A binder for this site on the YtkA-like domain-containing protein from Bacillaceae faces a chemically mixed surface. The strands carry several acidic side chains, which are costly to bury without hydrogen-bond partners, alongside histidine, valine and methionine residues that offer surfaces for packing. The binder examined here is a nanobody (VHH), numbered sequentially rather than by an antibody scheme. All structures are computed, and every judgement of binding rests on a prediction, not a measurement.

Target sequence: MNIKMTVLGSSLLIFLAACGGDEEQTEEAPGSTEAIDVEVTMPEEMDTGDHLLETRVTQEDEAVTDADEVVFEVWEDGNKEDSDMIEKETEDDGVYSADYTFEENGIYLVQPHVTARGMHSMPIHPIFVGDVDQEEIDAFDEDDMDHESDFMDDHDDHDHDH

Starting nanobody: EVQVVESGGGLVQPGGSLRLSCAASGFTSSFSRFIIGWYRQAPGNQHERVAIIAAYGGTWYPDSVKGRFTISRDNAKNTGYLQMNSLKSEDTAVYYCAALDVREENPDYWGQGTQVTVSS

Modelled complex:
Amino acid sequence: MNIKMTVLGSSLLIFLAACGGDEEQTEEAPGSTEAIDVEVTMPEEMDTGDHLLETRVTQEDEAVTDADEVVFEVWEDGNKEDSDMIEKETEDDGVYSADYTFEENGIYLVQPHVTARGMHSMPIHPIFVGDVDQEEIDAFDEDDMDHESDFMDDHDDHDHDH
Amino acid sequence: EVQVVESGGGLVQPGGSLRLSCAASGFTSSFSRFIIGWYRQAPGNQHERVAIIAAYGGTWYPDSVKGRFTISRDNAKNTGYLQMNSLKSEDTAVYYCAALDVREENPDYWGQGTQVTVSS
């Protein structure tokens, strides 16, 4: 038996095991699979009257200019069943907008429903419209507002572990 | 409660066609408010999105199926459809329908899946 057998066999096997495992699985599909980012770009306070509903859509910090659907849901706090649904009217560099009129003082919620890149995201943004007293604002802040819906399939696999 | 049930899967030869159905029931709101998605999973792979139809008619397809698959909906029948044409062996998977009610805060409703096998 030659001493050569013990050294060469071990080194070669380690190399083969290291190279064979993960060839194409790390290959990105055409187009990104990263989550889209949807940000409501409206202020948190405004007067009654005519305003612009506005949301920015990006993926990997690049503008998503070709969203398949953008619809703004708007309701007064506590009245989501009576919400308004407003389809986007304009797009400029990943910012989607529609006209909307807030006719009454109150606390409103704006939730864009964005479908893009095979994903859906609908963050909630509160707006204090007109004269809203501090007691009403304080009660709203205690109720916690993070009803944001993330991507449908990523949510199912990952964020719902717990 | 909301349920979705897939049907229409089966065995087909390459180049053939199948139409999948996604029947929804058990909801208190209109089906027209749902986003309908079709997803597929082959053994050892993650779920892949293959079609989305949003509540107001926007549609999306990945490049792997664009031009071959068509998602549609019939709100009167509470049903979504996936027409699959020019099927290839790589389309073999379990196909799942998922629904999201745009007026609920966190509803994802998934079916149990239907097998599609493309094989000579």

Each design is made from, and compared with, the best one so far, called the parent. Mutations always belong to the binder.

## Design 1: A54N

A54 in CDR2 rests against target E69 and T115, and A54N replaces its methyl group with a larger, polar side chain. The predicted consequence is a loss in complex formation, and alanine is retained. The variant cannot be placed reliably on the target, so crowding by the amide is only a possible explanation.

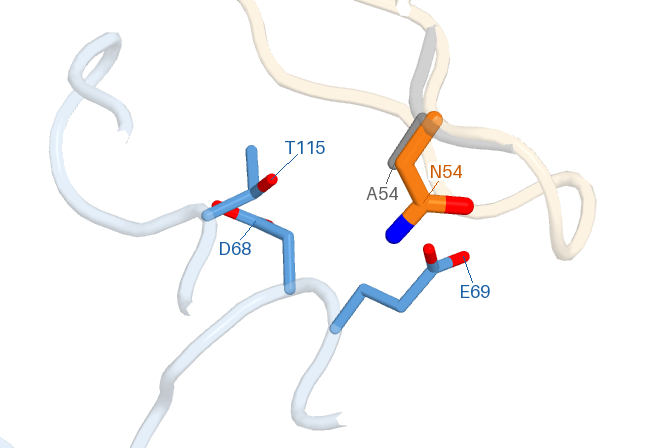
A54N laid onto the parent's pose near target D68, E69 and T115, with the old side chain gray, the new one orange and target residues blue. In every panel, a dashed line is a polar contact in that particular model; the discussion ignores those that don't recur across predictions.

## Design 2: N106W

N106W puts an indole at a CDR3 position where asparagine makes no consistent target contact. Following this mutation, the target is predicted to be bound better, and the design becomes the parent. The binder shifts its pose, but W106 also lacks a consistent partner in this model, so direct contacts do not explain the gain.

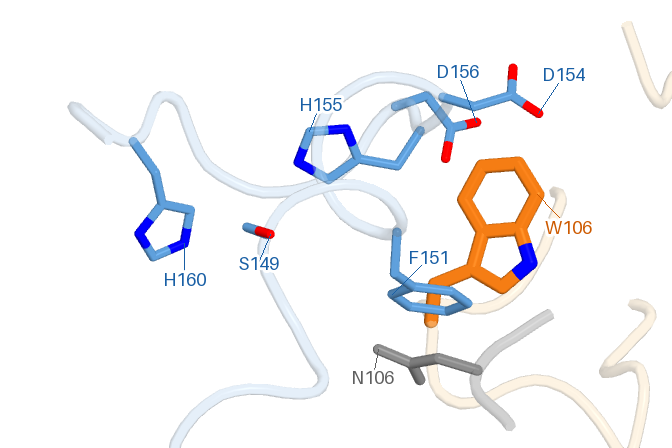
N106W with target S149, F151, D154 and H155.

## Design 3: I35M

I35 in CDR1 lies against target H120, and I35M exchanges its branched side chain for a longer, flexible one. Modelled binding deteriorates, and the parent is unchanged. No dependable pose emerges to show why a substitution that preserves hydrophobic character fares poorly in this background.

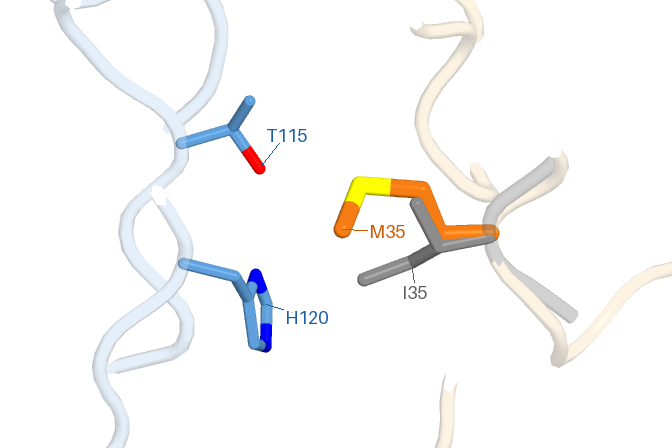
I35M laid onto the parent's pose beside target T115 and H120.

## Design 4: T59K and P107K

Lysines replace T59 in CDR2, which grazes target D68, and P107 in CDR3, which has no regular partner. Predicted affinity increases, and both mutations are carried forward with N106W. The pose changes, yet K59 still only brushes D68 and K107 finds no lasting contact. Positive charge may suit the acidic target, or losing proline may let CDR3 rearrange, but neither mutation can be credited alone.

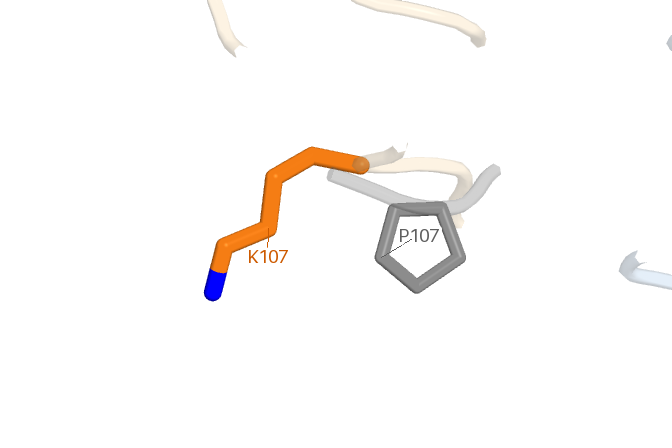
P107K with the old binder laid onto the new pose and no target residue near enough to draw.

## Design 5: A99G

A99G removes a CDR3 methyl group that lightly touches target F151. The mutation is expected to leave binding about the same, and it is not adopted. In a shifted pose, G99 has no persistent contact and neighbouring binder residue L100 loses its packing against F151. The methyl group appears to matter little overall.

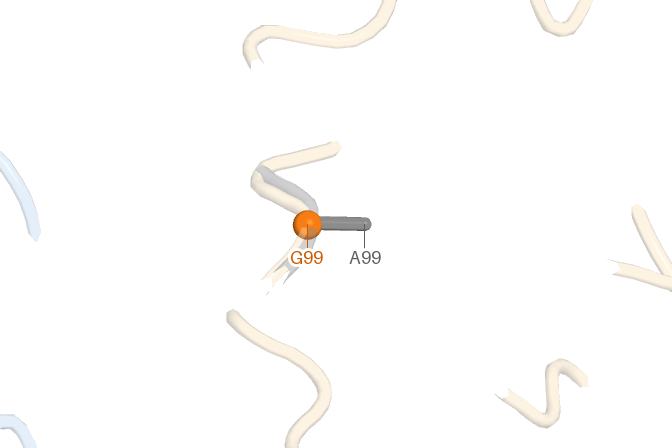
A99G with the old binder laid onto the new pose and no target residue within drawing range.

## Design 6: W106K

In the current parent, W106 of CDR3 rests on target S149, and W106K trades its ring for a flexible, charged chain. The computed effect on complex formation is negligible, so tryptophan stays. The binder repositions, with K106 lying against target H147. This suggests that either long side chain can find a place along the target loop.

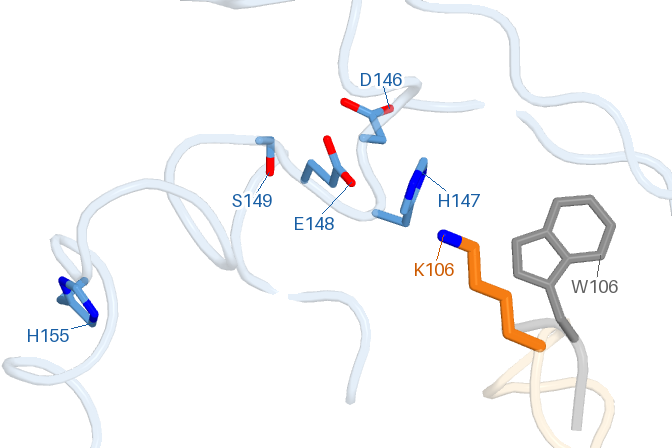
W106K with target D146, H147, E148 and S149.

## Design 7: I35M

I35M is now made in the parent carrying T59K, N106W and P107K, where I35 touches target F151 as well as H120. The target is predicted to be bound better, and this design becomes the parent. M35 keeps the same two partners. Its flexible chain may fit between them better than isoleucine does, an advantage that would be missing in the parent of design 3, where position 35 meets only H120. The same mutation can thus rank differently once its surroundings change.

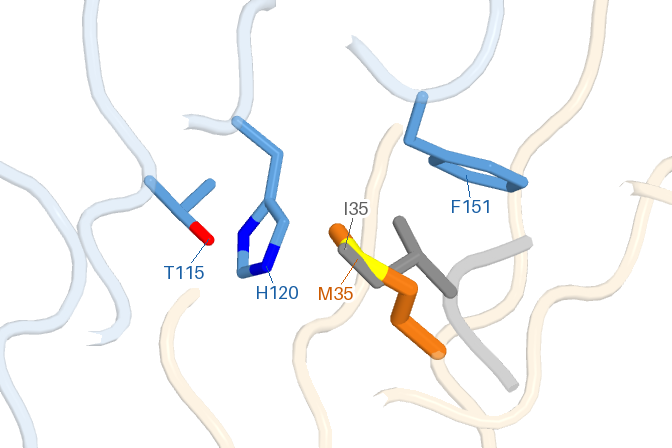
I35M with target T115, H120 and F151.

## Design 8: V102R

V102 in CDR3 sits against H113 on a target strand, and V102R introduces a long, cationic side chain there. Predicted binding deteriorates sharply, and valine is kept. The model yields no credible pose. Despite the target's overall acidity, this spot plausibly lacks the room or solvation that arginine needs.

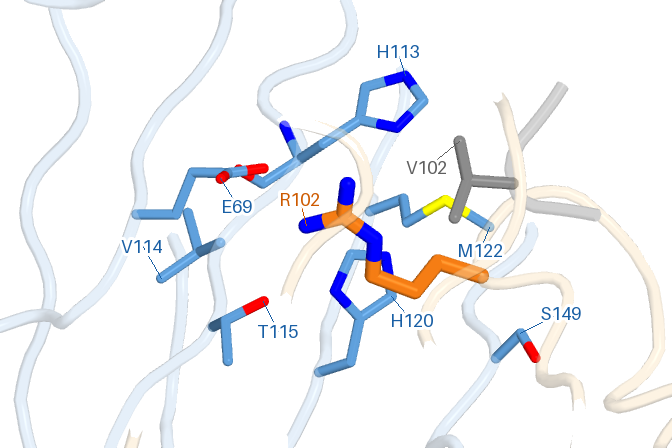
V102R laid onto the parent's pose among target E69, H113, H120 and M122.

## Design 9: A54H and V102F

A54H and V102F place rings where small side chains meet the target, A54 at E69 and V102 at H113. Computed affinity falls far below that of the parent, and neither mutation is kept. No reliable complex is obtained. Either ring could be too bulky, but their effects cannot be separated.

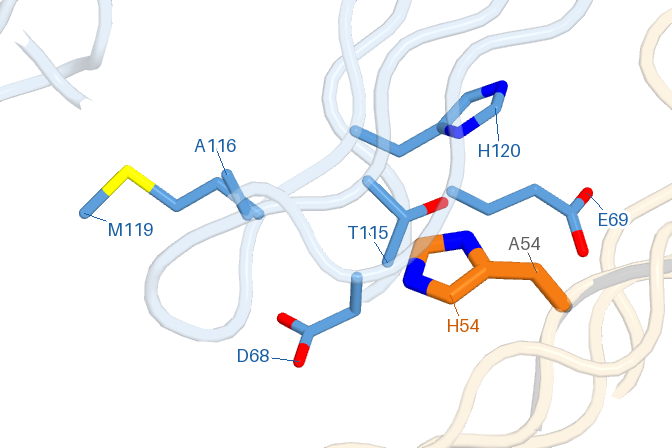
A54H laid onto the parent's pose near target D68, E69, T115 and M119.

## Design 10: Y56V

Y56 in CDR2 spreads across target E69, V71, M85 and E87, while its backbone hydrogen-bonds to E69. Y56V substitutes a short, branched side chain. The mutation is expected to make binding much weaker and is set aside. Although no trustworthy pose is available, valine probably cannot span the strand surface that the ring covers, and its branching may also disturb the loop backbone.

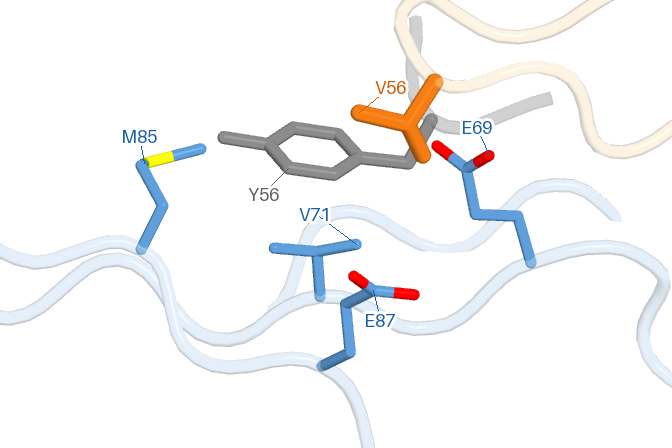
Y56V laid onto the parent's pose over target E69, V71, M85 and E87.

## Design 11: W60D and V102Y

W60 in CDR2 covers target D68, R117 and G118, and V102 meets target H113. W60D swaps the indole for a carboxylate, while V102Y adds a phenol ring. The prediction is a large loss in complex formation, so the parent stands. The variant has no well-defined placement. Lost packing, repulsion from target D68 and crowding at H113 are all plausible, and none is isolated here.

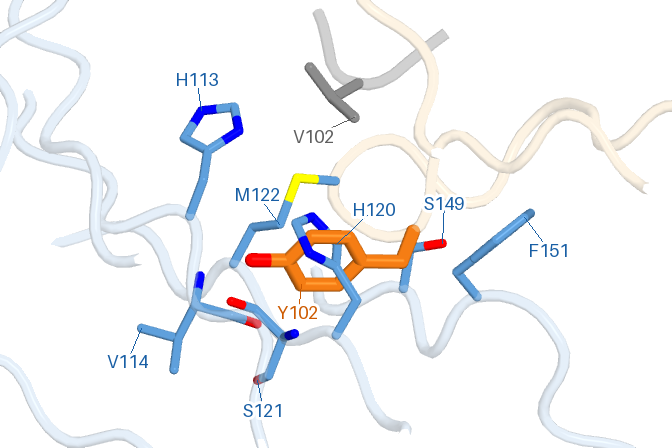
V102Y laid onto the parent's pose among target H113, H120, M122 and F151.

## Design 12: V102G

V102G removes the CDR3 side chain that contacts target H113. Following this change, the target is predicted to be bound far less well, and valine again remains. No convincing pose results. Glycine presumably gives up packing and loosens the loop. Together with the larger replacements, this suggests that the position needs a compact hydrophobic group.

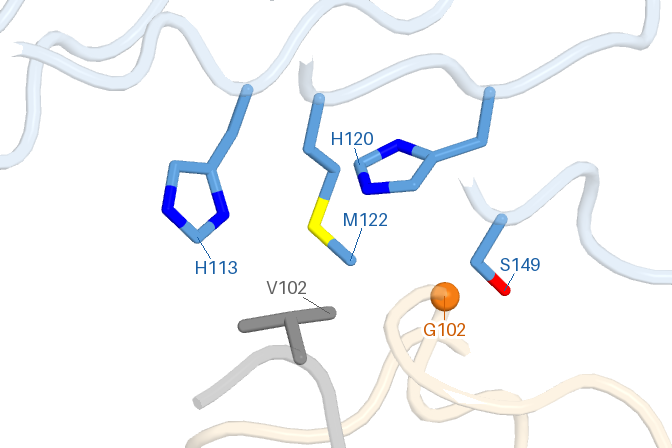
V102G laid onto the parent's pose near target H113, H120, M122 and S149.

## Design 13: M35F

M35F places a rigid ring where the CDR1 methionine touches target H120 and F151. Relative to the parent, modelled binding deteriorates greatly, and methionine is retained. F35 keeps H120 but loses F151 as the pose shifts. Binder R49, A98 and W106 also part from target M152, F151 and H147, respectively. A poorly fitting ring may therefore dislodge this whole stretch of target loop.

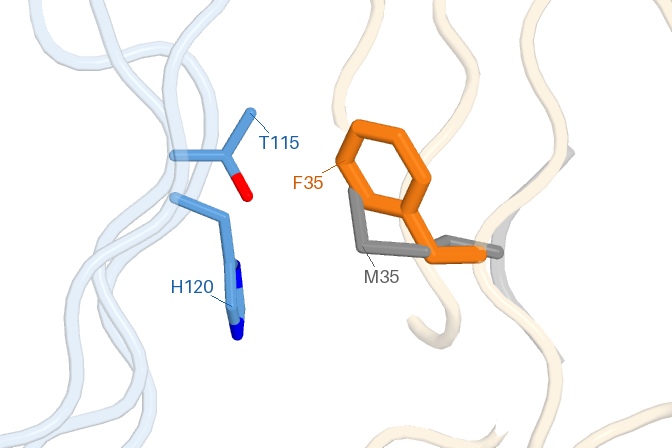
M35F with the old binder laid onto the new pose beside target T115 and H120.

## Design 14: L100D

L100 in CDR3 leans on target F151, and L100D turns this hydrocarbon side chain into an acid. Predicted affinity decreases, so leucine stays. In the altered pose D100 has no stable partner, binder M35 and A98 lose F151, and binder R49 loses target M152. A carboxylate, which favors water, probably disrupts the nonpolar cluster around F151.

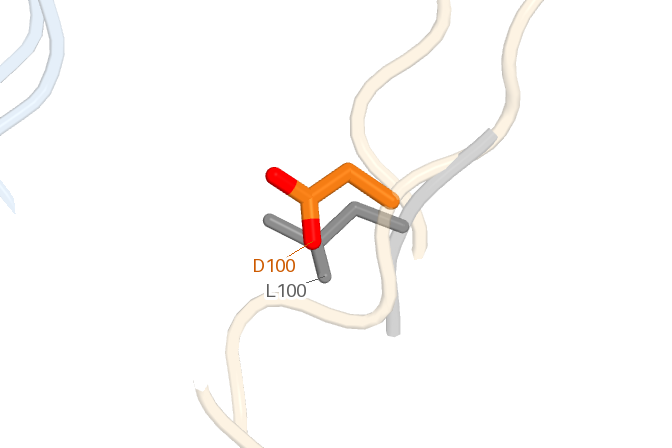
L100D with the old binder laid onto the new pose and no target residue close enough to show.

## Design 15: W60F

W60F keeps an aromatic side chain but shrinks the CDR2 surface that meets target D68, R117 and G118. Binding is expected to weaken, and the mutation is dropped. F60 still contacts R117 and G118 but no longer reaches D68. The pose also moves, separating binder R49 from target M152 and binder A98 from target F151. The breadth of the indole seems to matter beyond aromaticity alone.

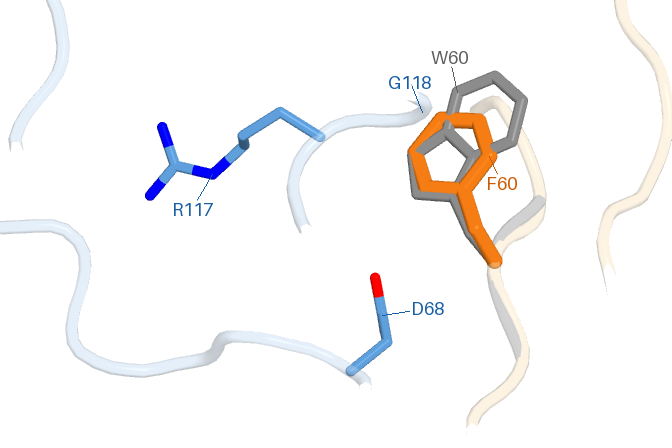
W60F with the old binder laid onto the new pose beside target D68, R117 and G118.

## Design 16: Y56I and W60L

Y56I and W60L make two CDR2 aromatics aliphatic, the first over target E69, V71, M85 and E87, the second over target D68, R117 and G118. The computed result is a large loss in complex formation, and the parent is kept. The binder cannot be positioned with confidence. Hydrophobicity alone appears not to replace these flat rings, although each mutation's share of the loss is unknown.

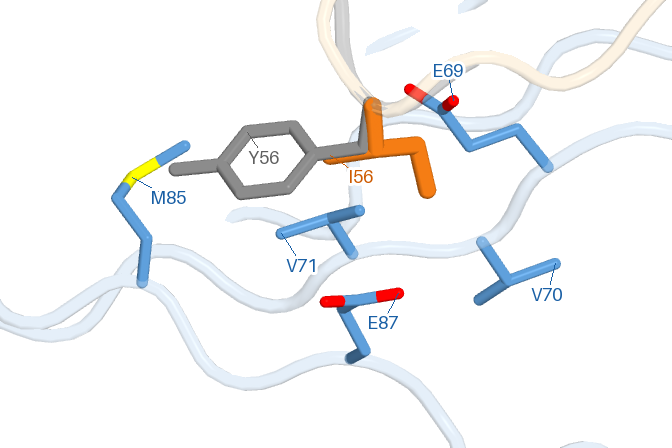
Y56I laid onto the parent's pose over target E69, V71, M85 and E87.

## What the target asks of a binder

The best of the series is design 7, which carries I35M, T59K, N106W and P107K. Its predicted binding is far better than that of the starting nanobody, and its interface is modelled with moderate confidence.

Final nanobody: EVQVVESGGGLVQPGGSLRLSCAASGFTSSFSRFMIGWYRQAPGNQHERVAIIAAYGGKWYPDSVKGRFTISRDNAKNTGYLQMNSLKSEDTAVYYCAALDVREEWKDYWGQGTQVTVSS

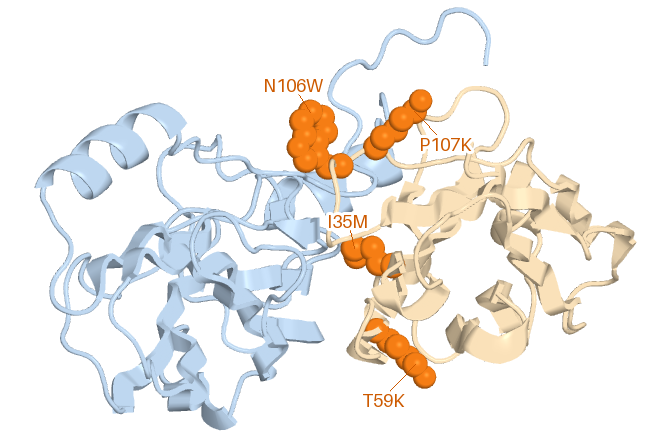
The final complex, with the target pale blue, the binder pale orange and the side chains that differ from the start shown as orange spheres.

The predictions favor a CDR2 that offers backbone hydrogen bonds from residues 56 to 58 to target E69, together with two broad aromatics: Y56 over target V71, M85 and E87, and W60 over target D68, R117 and G118. Binder position 54 does best as a small alanine, and position 102 as a compact valine against target H113.

They also favor nonpolar packing around target F151 and M152, supplied in part by binder A98, L100 and a flexible M35, with methionine preferred only in the background where position 35 reaches F151. Binder position 106 accepts tryptophan or lysine, and lysines at 59 and 107 help when introduced together. The changes to avoid in the binder are smaller side chains at 56 and 60, added bulk at 54, phenylalanine at 35, an acid at 100, and either enlarging or removing the side chain at 102.